# Sequence Changes in a Helical Minibinder Against a SPOR Domain

The surface covered by the binder is a greasy groove between target helices, lined with phenylalanine, leucine and isoleucine and bordered by acidic side chains. It belongs to a SPOR domain-containing protein, from a family known for binding the bacterial cell wall. The binder is a minibinder of 82 residues. Structures and outcomes alike are computed: they give a model's view of the interface, not a laboratory result.

Target sequence: MLIRSQNKEVLVAFESLPNIEVSGRVISARRDMGWCCLLGEYSTKAKAMKVLDMIQEAYEEYKITCTFLTGFTGHRAIVESNDIQVNGFKELVKSFKKNMVFQMPEDSEVEA

Starting binder sequence: MSAEEHLEIFLEKFAELVELVKRFERLKREKSPGARRERRAVLRRMKEVVLEANRHARAVLSDDDPEASAEPKARLAAVANQ

Co-folded model of the target and the binder:
Amino acid sequence: MLIRSQNKEVLVAFESLPNIEVSGRVISARRDMGWCCLLGEYSTKAKAMKVLDMIQEAYEEYKITCTFLTGFTGHRAIVESNDIQVNGFKELVKSFKKNMVFQMPEDSEVEA
Amino acid sequence: MSAEEHLEIFLEKFAELVELVKRFERLKREKSPGARRERRAVLRRMKEVVLEANRHARAVLSDDDPEASAEPKARLAAVANQ
Repeated sequence: MLIRSQNKEVLVAFESLPNIEVSGRVISARRDMGWCCLLGEYSTKAKAMKVLDMIQEAYEEYKITCTFLTGFTGHRAIVESNDIQVNGFKELVKSFKKNMVFQMPEDSEVEA
Repeated sequence: MSAEEHLEIFLEKFAELVELVKRFERLKREKSPGARRERRAVLRRMKEVVLEANRHARAVLSDDDPEASAEPKARLAAVANQ
């Protein structure tokens, strides 16, 4: 799963990060002592903590969907389809595509 | 258990997983504490359903009876091609 920063200028891979942390009203990604990336800033610490929860839930959904799609399709690539006659599998693929990138929300989109 | 029986269980779990994903997407828009608790329960059930579905799909794929397993294997592949 990728995370796009609030200002949309930075894209980081979730799986490559040793941590994502809230410090005051700021959420940042840190790879080591020499590298830190601002993911977003919120009007309150409560909102920043809520966004951290949203990242966790998004990753859980992404991993579950990925596990399913790779588990029984191990003999075939993940199929992309716009066929409106195929509702069940299409809905899962649509959810997987939607969840490949987590956009850090704007402050006004968050309620805590 | 036969490959056909495994396939039928897989299709039931697959249908359940689709409904759970739809439900989770709706709950993302709700702001209440009850909605958060329900989202967590949905994620837990999604994980269980995926593990069950994949178990039965593997059982279909690993069935060594070519006559009994040919149709279930073809139906499972059709799901993956949608």

In the starting design, binder helix 1 lays Phe14, Leu17 and Val18 against target residues that include Phe68, Gly88 and Leu92. Binder helix 2 places Val50 on target Ile64, Thr67 and Phe68, while binder Arg36 and Arg39 pair with target Asp53 and Glu57. This design is the first baseline. Each step below alters the current baseline, which is replaced only when a variant is predicted to be better.

## 1. Val21Leu

Binder Val21, on helix 1, rests against target Leu92. The substitution Val21Leu lengthens this side chain while keeping it hydrophobic. Checked in silico, it looks like a wash, and the baseline stands. Leu21 keeps Leu92 and also reaches target Ser95. The added reach probably brings little because it meets a small polar residue.

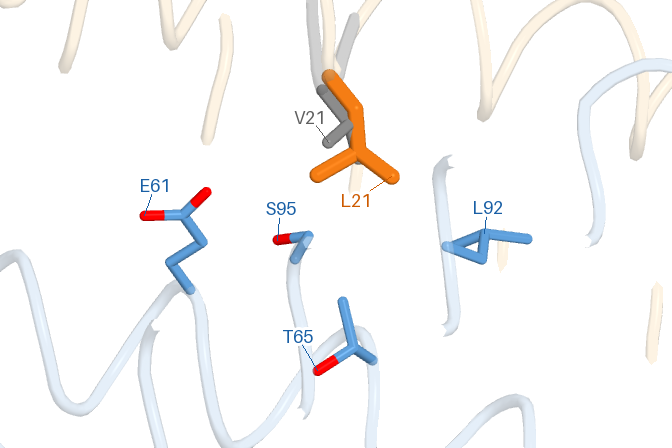
Close-up of Val21Leu, with the old side chain in gray, the new one in orange and target residues Glu61, Thr65, Leu92 and Ser95 in blue. These views use one predicted model apiece and draw its polar contacts as dashes; the text goes by what most predictions agree on, which may be fewer bonds.

## 2. Glu25Gln with Asn54Ala

Binder Glu25, on helix 1, forms a salt bridge with target Lys98 but also lies near the like-charged Glu61. On helix 2, the side chain of binder Asn54 hydrogen-bonds to the backbone of target Thr67. Glu25Gln removes the charge, and Asn54Ala removes the polar group. It would seem that the pair leaves predicted affinity for the target lower, so neither substitution is kept. The model settles on no reliable placement, leaving no new contacts to read. Loss of the salt bridge, the hydrogen bond or both may contribute.

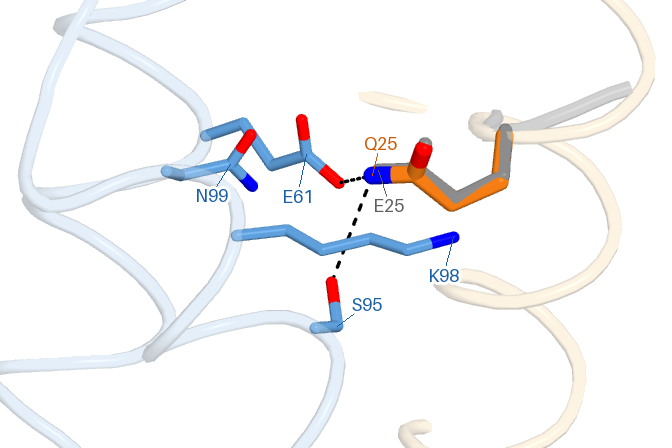
Close-up of Glu25Gln, with target residues Glu61, Ser95, Lys98 and Asn99.

## 3. Glu25Trp with Leu43Gln

Glu25 is changed again, now to a large aromatic residue, alongside Leu43Gln on helix 2. Binder Leu43 lies against target Glu57, Glu60 and Glu61. Applied to this binder, the pair is predicted to be strongly detrimental to binding the target, and the baseline is retained. Again the interface cannot be placed with confidence. Tryptophan cannot replace glutamate's charge pairing with Lys98, a plausible part of the loss, but the effects of the two substitutions cannot be separated.

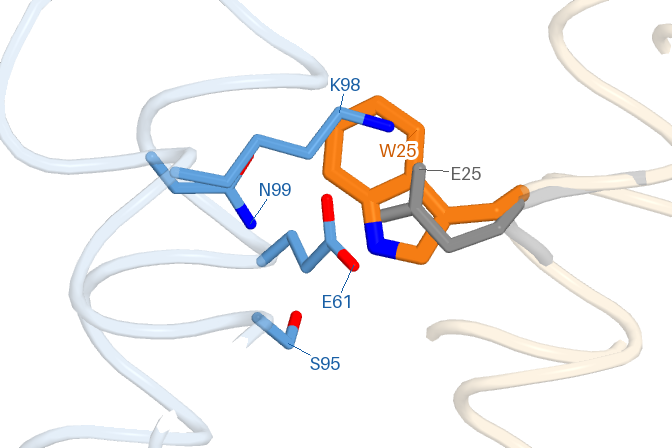
Close-up of Glu25Trp, laid onto the earlier design's pose, with target residues Glu61, Ser95, Lys98 and Asn99.

## 4. Leu17Tyr with Phe24Arg

Binder Leu17 packs on target Phe68 and Leu92; binder Phe24, further along helix 1, touches target Glu61. Leu17Tyr introduces a ring with a hydroxyl, and Phe24Arg a positive charge. In the double variant, recognition of the target is predicted to equal that of the baseline, which therefore stays. Tyr17 adds contact with target Ile64 and a hydrogen bond to Thr65, while Arg24 forms salt bridges with Glu57 and Glu61. Elsewhere, Val21 loses Leu92 and Lys28 loses its hydrogen bond to target Asn99, which may offset these gains.

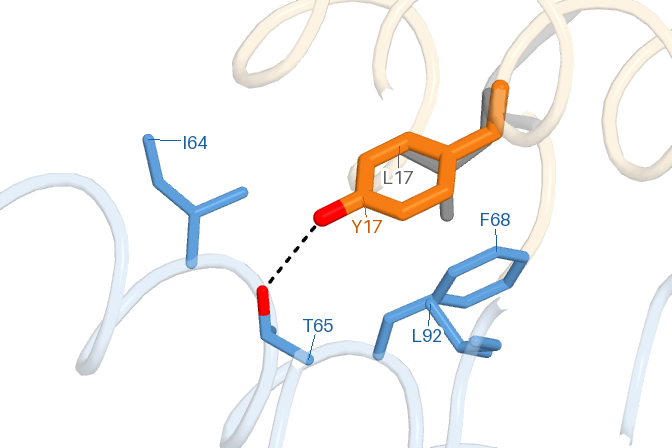
Close-up of Leu17Tyr, with target residues Ile64, Thr65, Phe68 and Leu92.

## 5. Phe24Leu

Position 24 is revisited alone, with Phe24 still touching target Glu61. Phe24Leu swaps the aromatic ring for a smaller aliphatic side chain. If it is engineered into this binder, the target is predicted to find it a tighter partner. The gain is plain, and Leu24 enters the baseline. Leu24 touches the same glutamate, while neighbouring Leu43 gains target Ile64 and gives up Glu60. These modest shifts do not clearly explain the improvement.

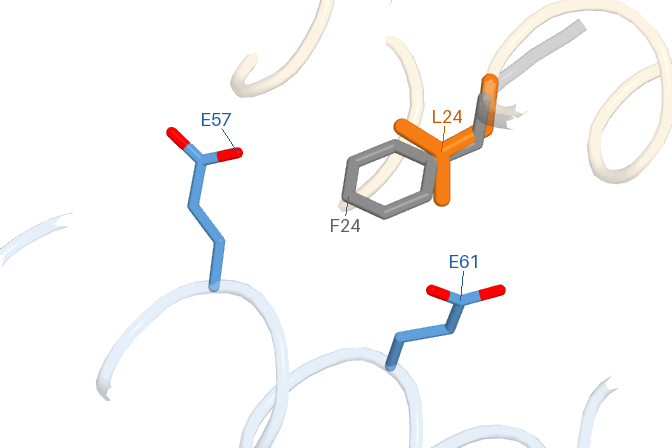
Close-up of Phe24Leu, with target residues Glu57 and Glu61.

## 6. Phe14Leu with Lys47Met

Binder Phe14 sits among target Phe68, Gly88, Phe89 and Leu92. Binder Lys47, on helix 2, lies against target Ile64. Phe14Leu reduces bulk, and Lys47Met replaces a charged side chain with a hydrophobic one. Checked in silico, the pair looks like a large upgrade, and both substitutions join the baseline. The binder shifts on the surface: Leu14 now packs on Phe68, Val86 and Phe89, Met47 on Lys63, Ile64 and Thr67, and binder Phe10 moves onto His75 and Ile78. An uncharged residue should suit Ile64 better, but the credit cannot be divided between the two changes.

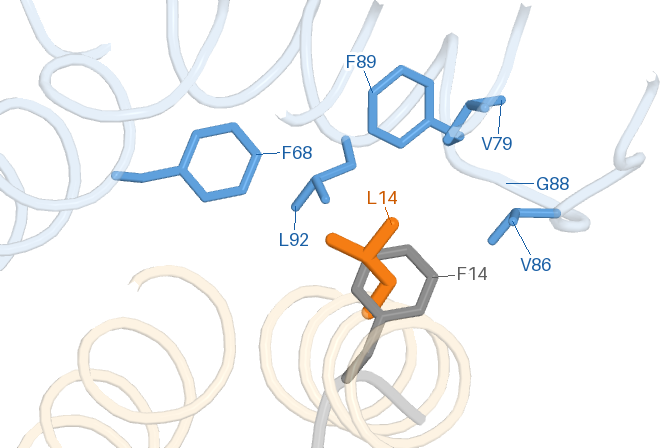
Close-up of Phe14Leu, with target residues Phe68, Val79, Val86, Gly88, Phe89 and Leu92.

## 7. Met46Ile with Ala57Asn

On binder helix 2, Met46 packs on target Ile64, and Ala57 lies at the margin of contact with His75 and Ile78. Met46Ile substitutes a branched side chain, and Ala57Asn a larger, polar one. It would seem that the pair leaves predicted affinity much lower, and the baseline is unchanged. Yet Ile46 keeps Ile64, and Asn57 gains contact with Gly74, His75 and Ile78 and hydrogen bonds to His75 and the backbone of Gly71. The contacts do not explain the loss.

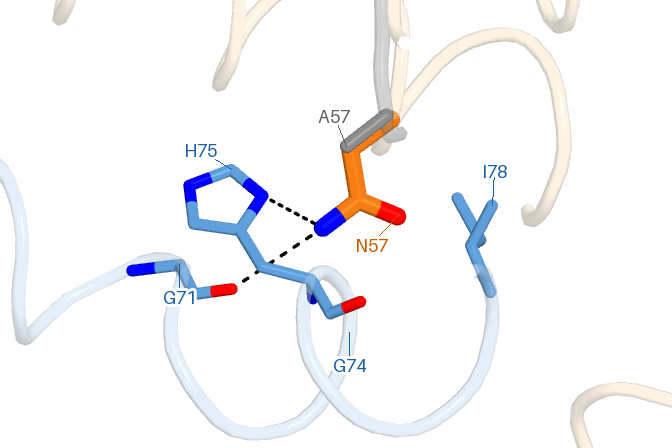
Close-up of Ala57Asn, with target residues Gly71, Gly74, His75 and Ile78.

## 8. Val18Ile with Asp63Gly

Binder Val18 packs on target Gly88 and Leu92, whereas Asp63, in a loop, has no steady target contact. Val18Ile extends a hydrophobic side chain; Asp63Gly removes a side chain altogether. Applied to this binder, the pair is predicted to be beneficial for binding the target, and both substitutions are carried forward. Ile18 keeps the same neighbours, and the backbone of binder Ala15 gains a hydrogen bond to target Gln85. Fuller hydrophobic packing at position 18 is a reasonable explanation, though the pair leaves it unproven.

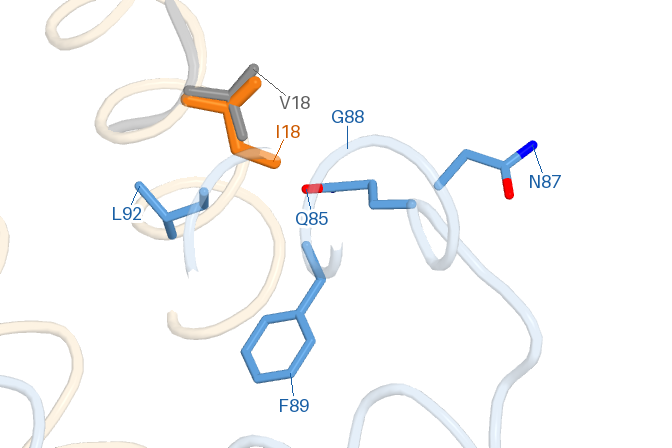
Close-up of Val18Ile, with target residues Gln85, Asn87, Gly88, Phe89 and Leu92.

## 9. Val21Ala with Val50Ile

In the current baseline, binder Val21 packs on target Leu92 and Phe96, and Val50 on Thr67 and Phe68. Val21Ala trims the first side chain, and Val50Ile enlarges the second. In the double variant, recognition of the target is predicted to be far poorer than in the baseline, which remains in place. Ala21 retains only a marginal touch on Leu92. Ile50 adds Ile64, but the backbone hydrogen bonds from binder Leu11 and Ala15 to target Gln85 disappear. Lost hydrophobic cover at position 21 may contribute, as may the altered fit around position 50.

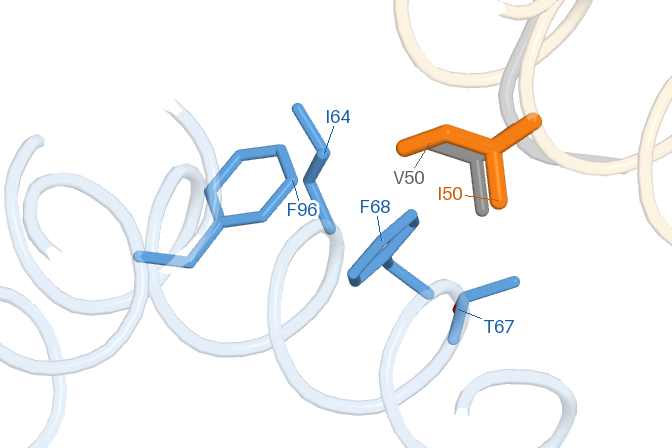
Close-up of Val50Ile, with target residues Ile64, Thr67, Phe68 and Phe96.

## 10. Val50Tyr

Here Val50, packed on target Thr67 and Phe68, is changed alone. Val50Tyr brings a much larger side chain with a polar hydroxyl. If it is engineered into this binder, the target is predicted to find it a much looser partner, and valine is retained. No dependable arrangement of the interface emerges. Tyrosine's bulk is the likely obstacle at this closely packed position.

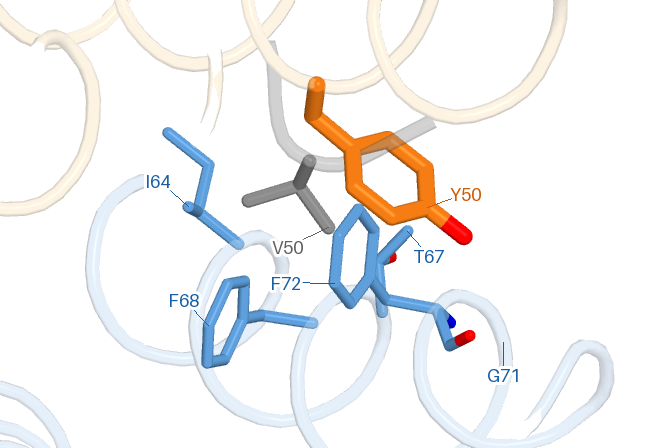
Close-up of Val50Tyr, with target residues Ile64, Thr67, Phe68, Gly71 and Phe72.

## 11. Leu7Tyr with Arg39Tyr

Binder Leu7, near the start of helix 1, packs on target Asn82, and binder Arg39 forms a salt bridge with target Glu57. Both become tyrosine. Checked in silico, the pair looks like a downgrade, and the baseline holds. Tyr7 adds contact with Ile78; Tyr39 packs on Glu57 and hydrogen-bonds to Glu61. Binder Arg36 moves its salt bridge from Asp53 to Glu57. Losing a positive charge beside this acidic patch probably hurts, although the contribution of Leu7Tyr remains unknown.

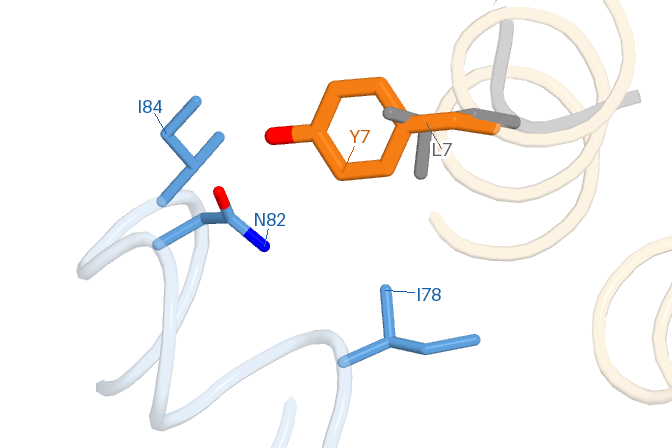
Close-up of Leu7Tyr, with target residues Ile78, Asn82 and Ile84.

## 12. Leu14Arg

Leu14 of the baseline packs on target Phe68 and Phe89. Leu14Arg places a long, charged side chain there. It would seem that this substitution leaves predicted affinity for the target lower, and Leu14 stays. Arg14 packs on Val79 and hydrogen-bonds to both the side chain and backbone of Gln85, but the backbone hydrogen bonds from Leu11 and Ala15 to that glutamine are lost. A charge is probably a poor replacement for hydrophobic contact with the two phenylalanines.

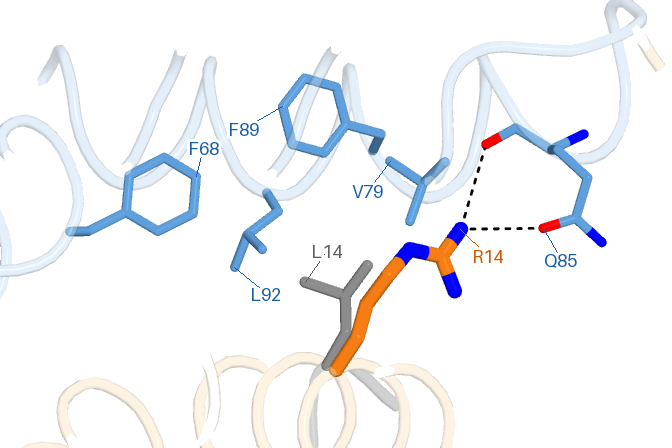
Close-up of Leu14Arg, with target residues Phe68, Val79, Gln85, Phe89 and Leu92.

## 13. Ala15Ser with Met46Trp

Binder Ala15 offers its backbone to target Gln85 in a hydrogen bond, while Met46 packs on target Ile64. Ala15Ser adds a small polar group, and Met46Trp a bulky aromatic one. Applied to this binder, the pair is predicted to be severely detrimental to binding the target; neither change is adopted. Ser15 has no steady target contact, and the Leu11 backbone bond to Gln85 also goes. Trp46 touches Glu61, Ile64 and Phe96, so broader contact does not rescue the design. Tryptophan's size may disturb the surrounding fit.

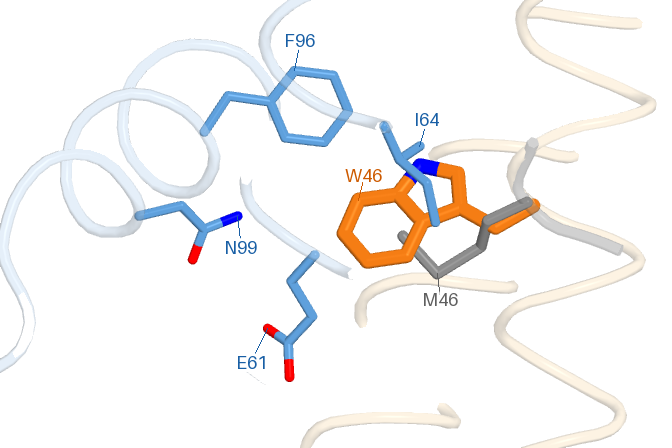
Close-up of Met46Trp, with target residues Glu61, Ile64, Phe96 and Asn99.

## 14. Ile18Thr with Lys31Tyr

Binder Ile18 packs on target Gly88 and Leu92, and Lys31, in the loop after helix 1, forms a salt bridge with target Glu111. Ile18Thr makes the first side chain smaller and more polar; Lys31Tyr removes the second's charge. In this variant, recognition of the target is predicted to be poorer than in the baseline, which persists. Thr18 only grazes its former neighbours, and Tyr31 packs on Lys50 and Glu111 without a salt bridge. Weaker hydrophobic contact and the lost charge pairing are both plausible causes.

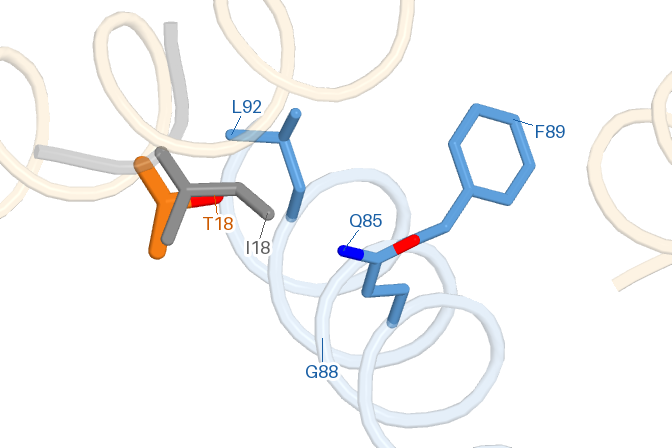
Close-up of Ile18Thr, with target residues Gln85, Gly88, Phe89 and Leu92.

## 15. Ile18Thr with Lys28Tyr

Ile18Thr recurs, now joined by Lys28Tyr. Binder Lys28 forms a salt bridge with target Glu61. If the pair is engineered into this binder, the target is predicted to find it a far looser partner, and the baseline keeps both original residues. The variant yields no trustworthy interface. Tyrosine cannot supply lysine's positive charge opposite Glu61, which may add to the cost of Ile18Thr.

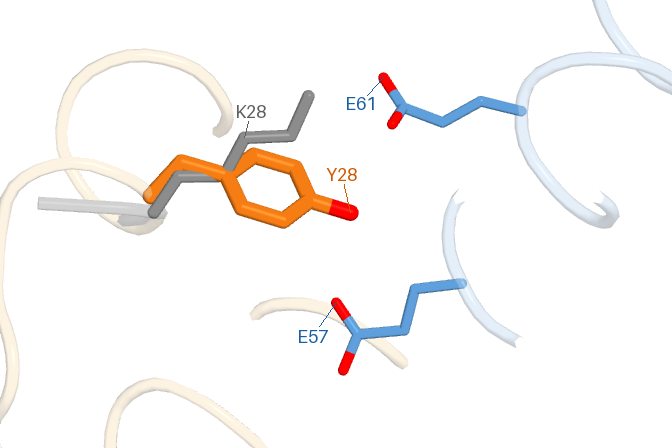
Close-up of Lys28Tyr, laid onto the earlier design's pose, with target residues Glu57 and Glu61.

## 16. Val50Ser

Val50 again begins in contact with target Thr67 and Phe68. Val50Ser makes the side chain smaller and polar. Checked in silico, it looks like a downgrade, and valine remains. Ser50 touches only Phe68, and the backbone hydrogen bonds from Leu11 and Ala15 to Gln85 vanish. Reduced hydrophobic contact is the likeliest reason.

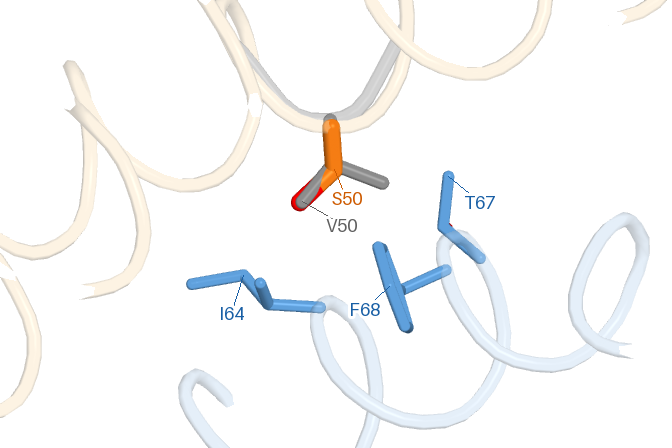
Close-up of Val50Ser, with target residues Ile64, Thr67 and Phe68.

## The Final Design and What the Target Wants

The best design overall is the baseline established at step 8. It carries Phe14Leu, Val18Ile, Phe24Leu, Lys47Met and Asp63Gly, and is predicted to bind far better than the starting design.

Final binder sequence: MSAEEHLEIFLEKLAELIELVKRLERLKREKSPGARRERRAVLRRMMEVVLEANRHARAVLSGDDPEASAEPKARLAAVANQ

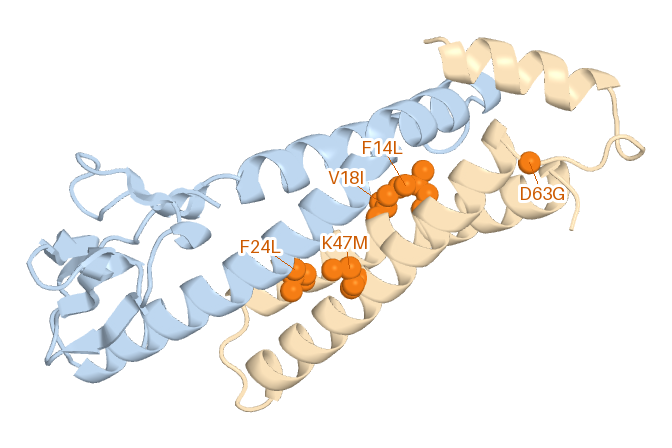
The whole final complex, with the target in pale blue, the binder in pale orange and the side chains that differ from the start as orange spheres.

The predictions favor a hydrophobic core of fitted size. On binder helix 1, Leu14, Leu17, Ile18 and Val21 cover target Phe68, Phe89, Leu92 and Phe96. Arginine is unfavorable at position 14, and threonine at position 18 appears only in losing pairs. Position 21 tolerates leucine, while alanine there is suspect. On helix 2, Met46, Met47 and Val50 cover target Ile64, Thr67 and Phe68. Valine is the best residue tried at position 50: serine and tyrosine fail alone, and isoleucine fails in a pair.

Around this core, the target's acidic rim calls for positive charge: Lys28 facing Glu61, Lys31 facing Glu111, Arg36 facing Asp53 and Arg39 facing Glu57. Tyrosine at positions 28, 31 or 39 is best avoided, though each was tried only in combination. Position 24 favors leucine over phenylalanine. Asn54, which hydrogen-bonds to target Thr67, Thr70 and His75, is worth keeping, with the caution that its loss was never tested alone. Finally, added contacts are no guarantee of a better prediction: larger residues at positions 46 and 57 gain neighbours in variants that nevertheless fare much worse.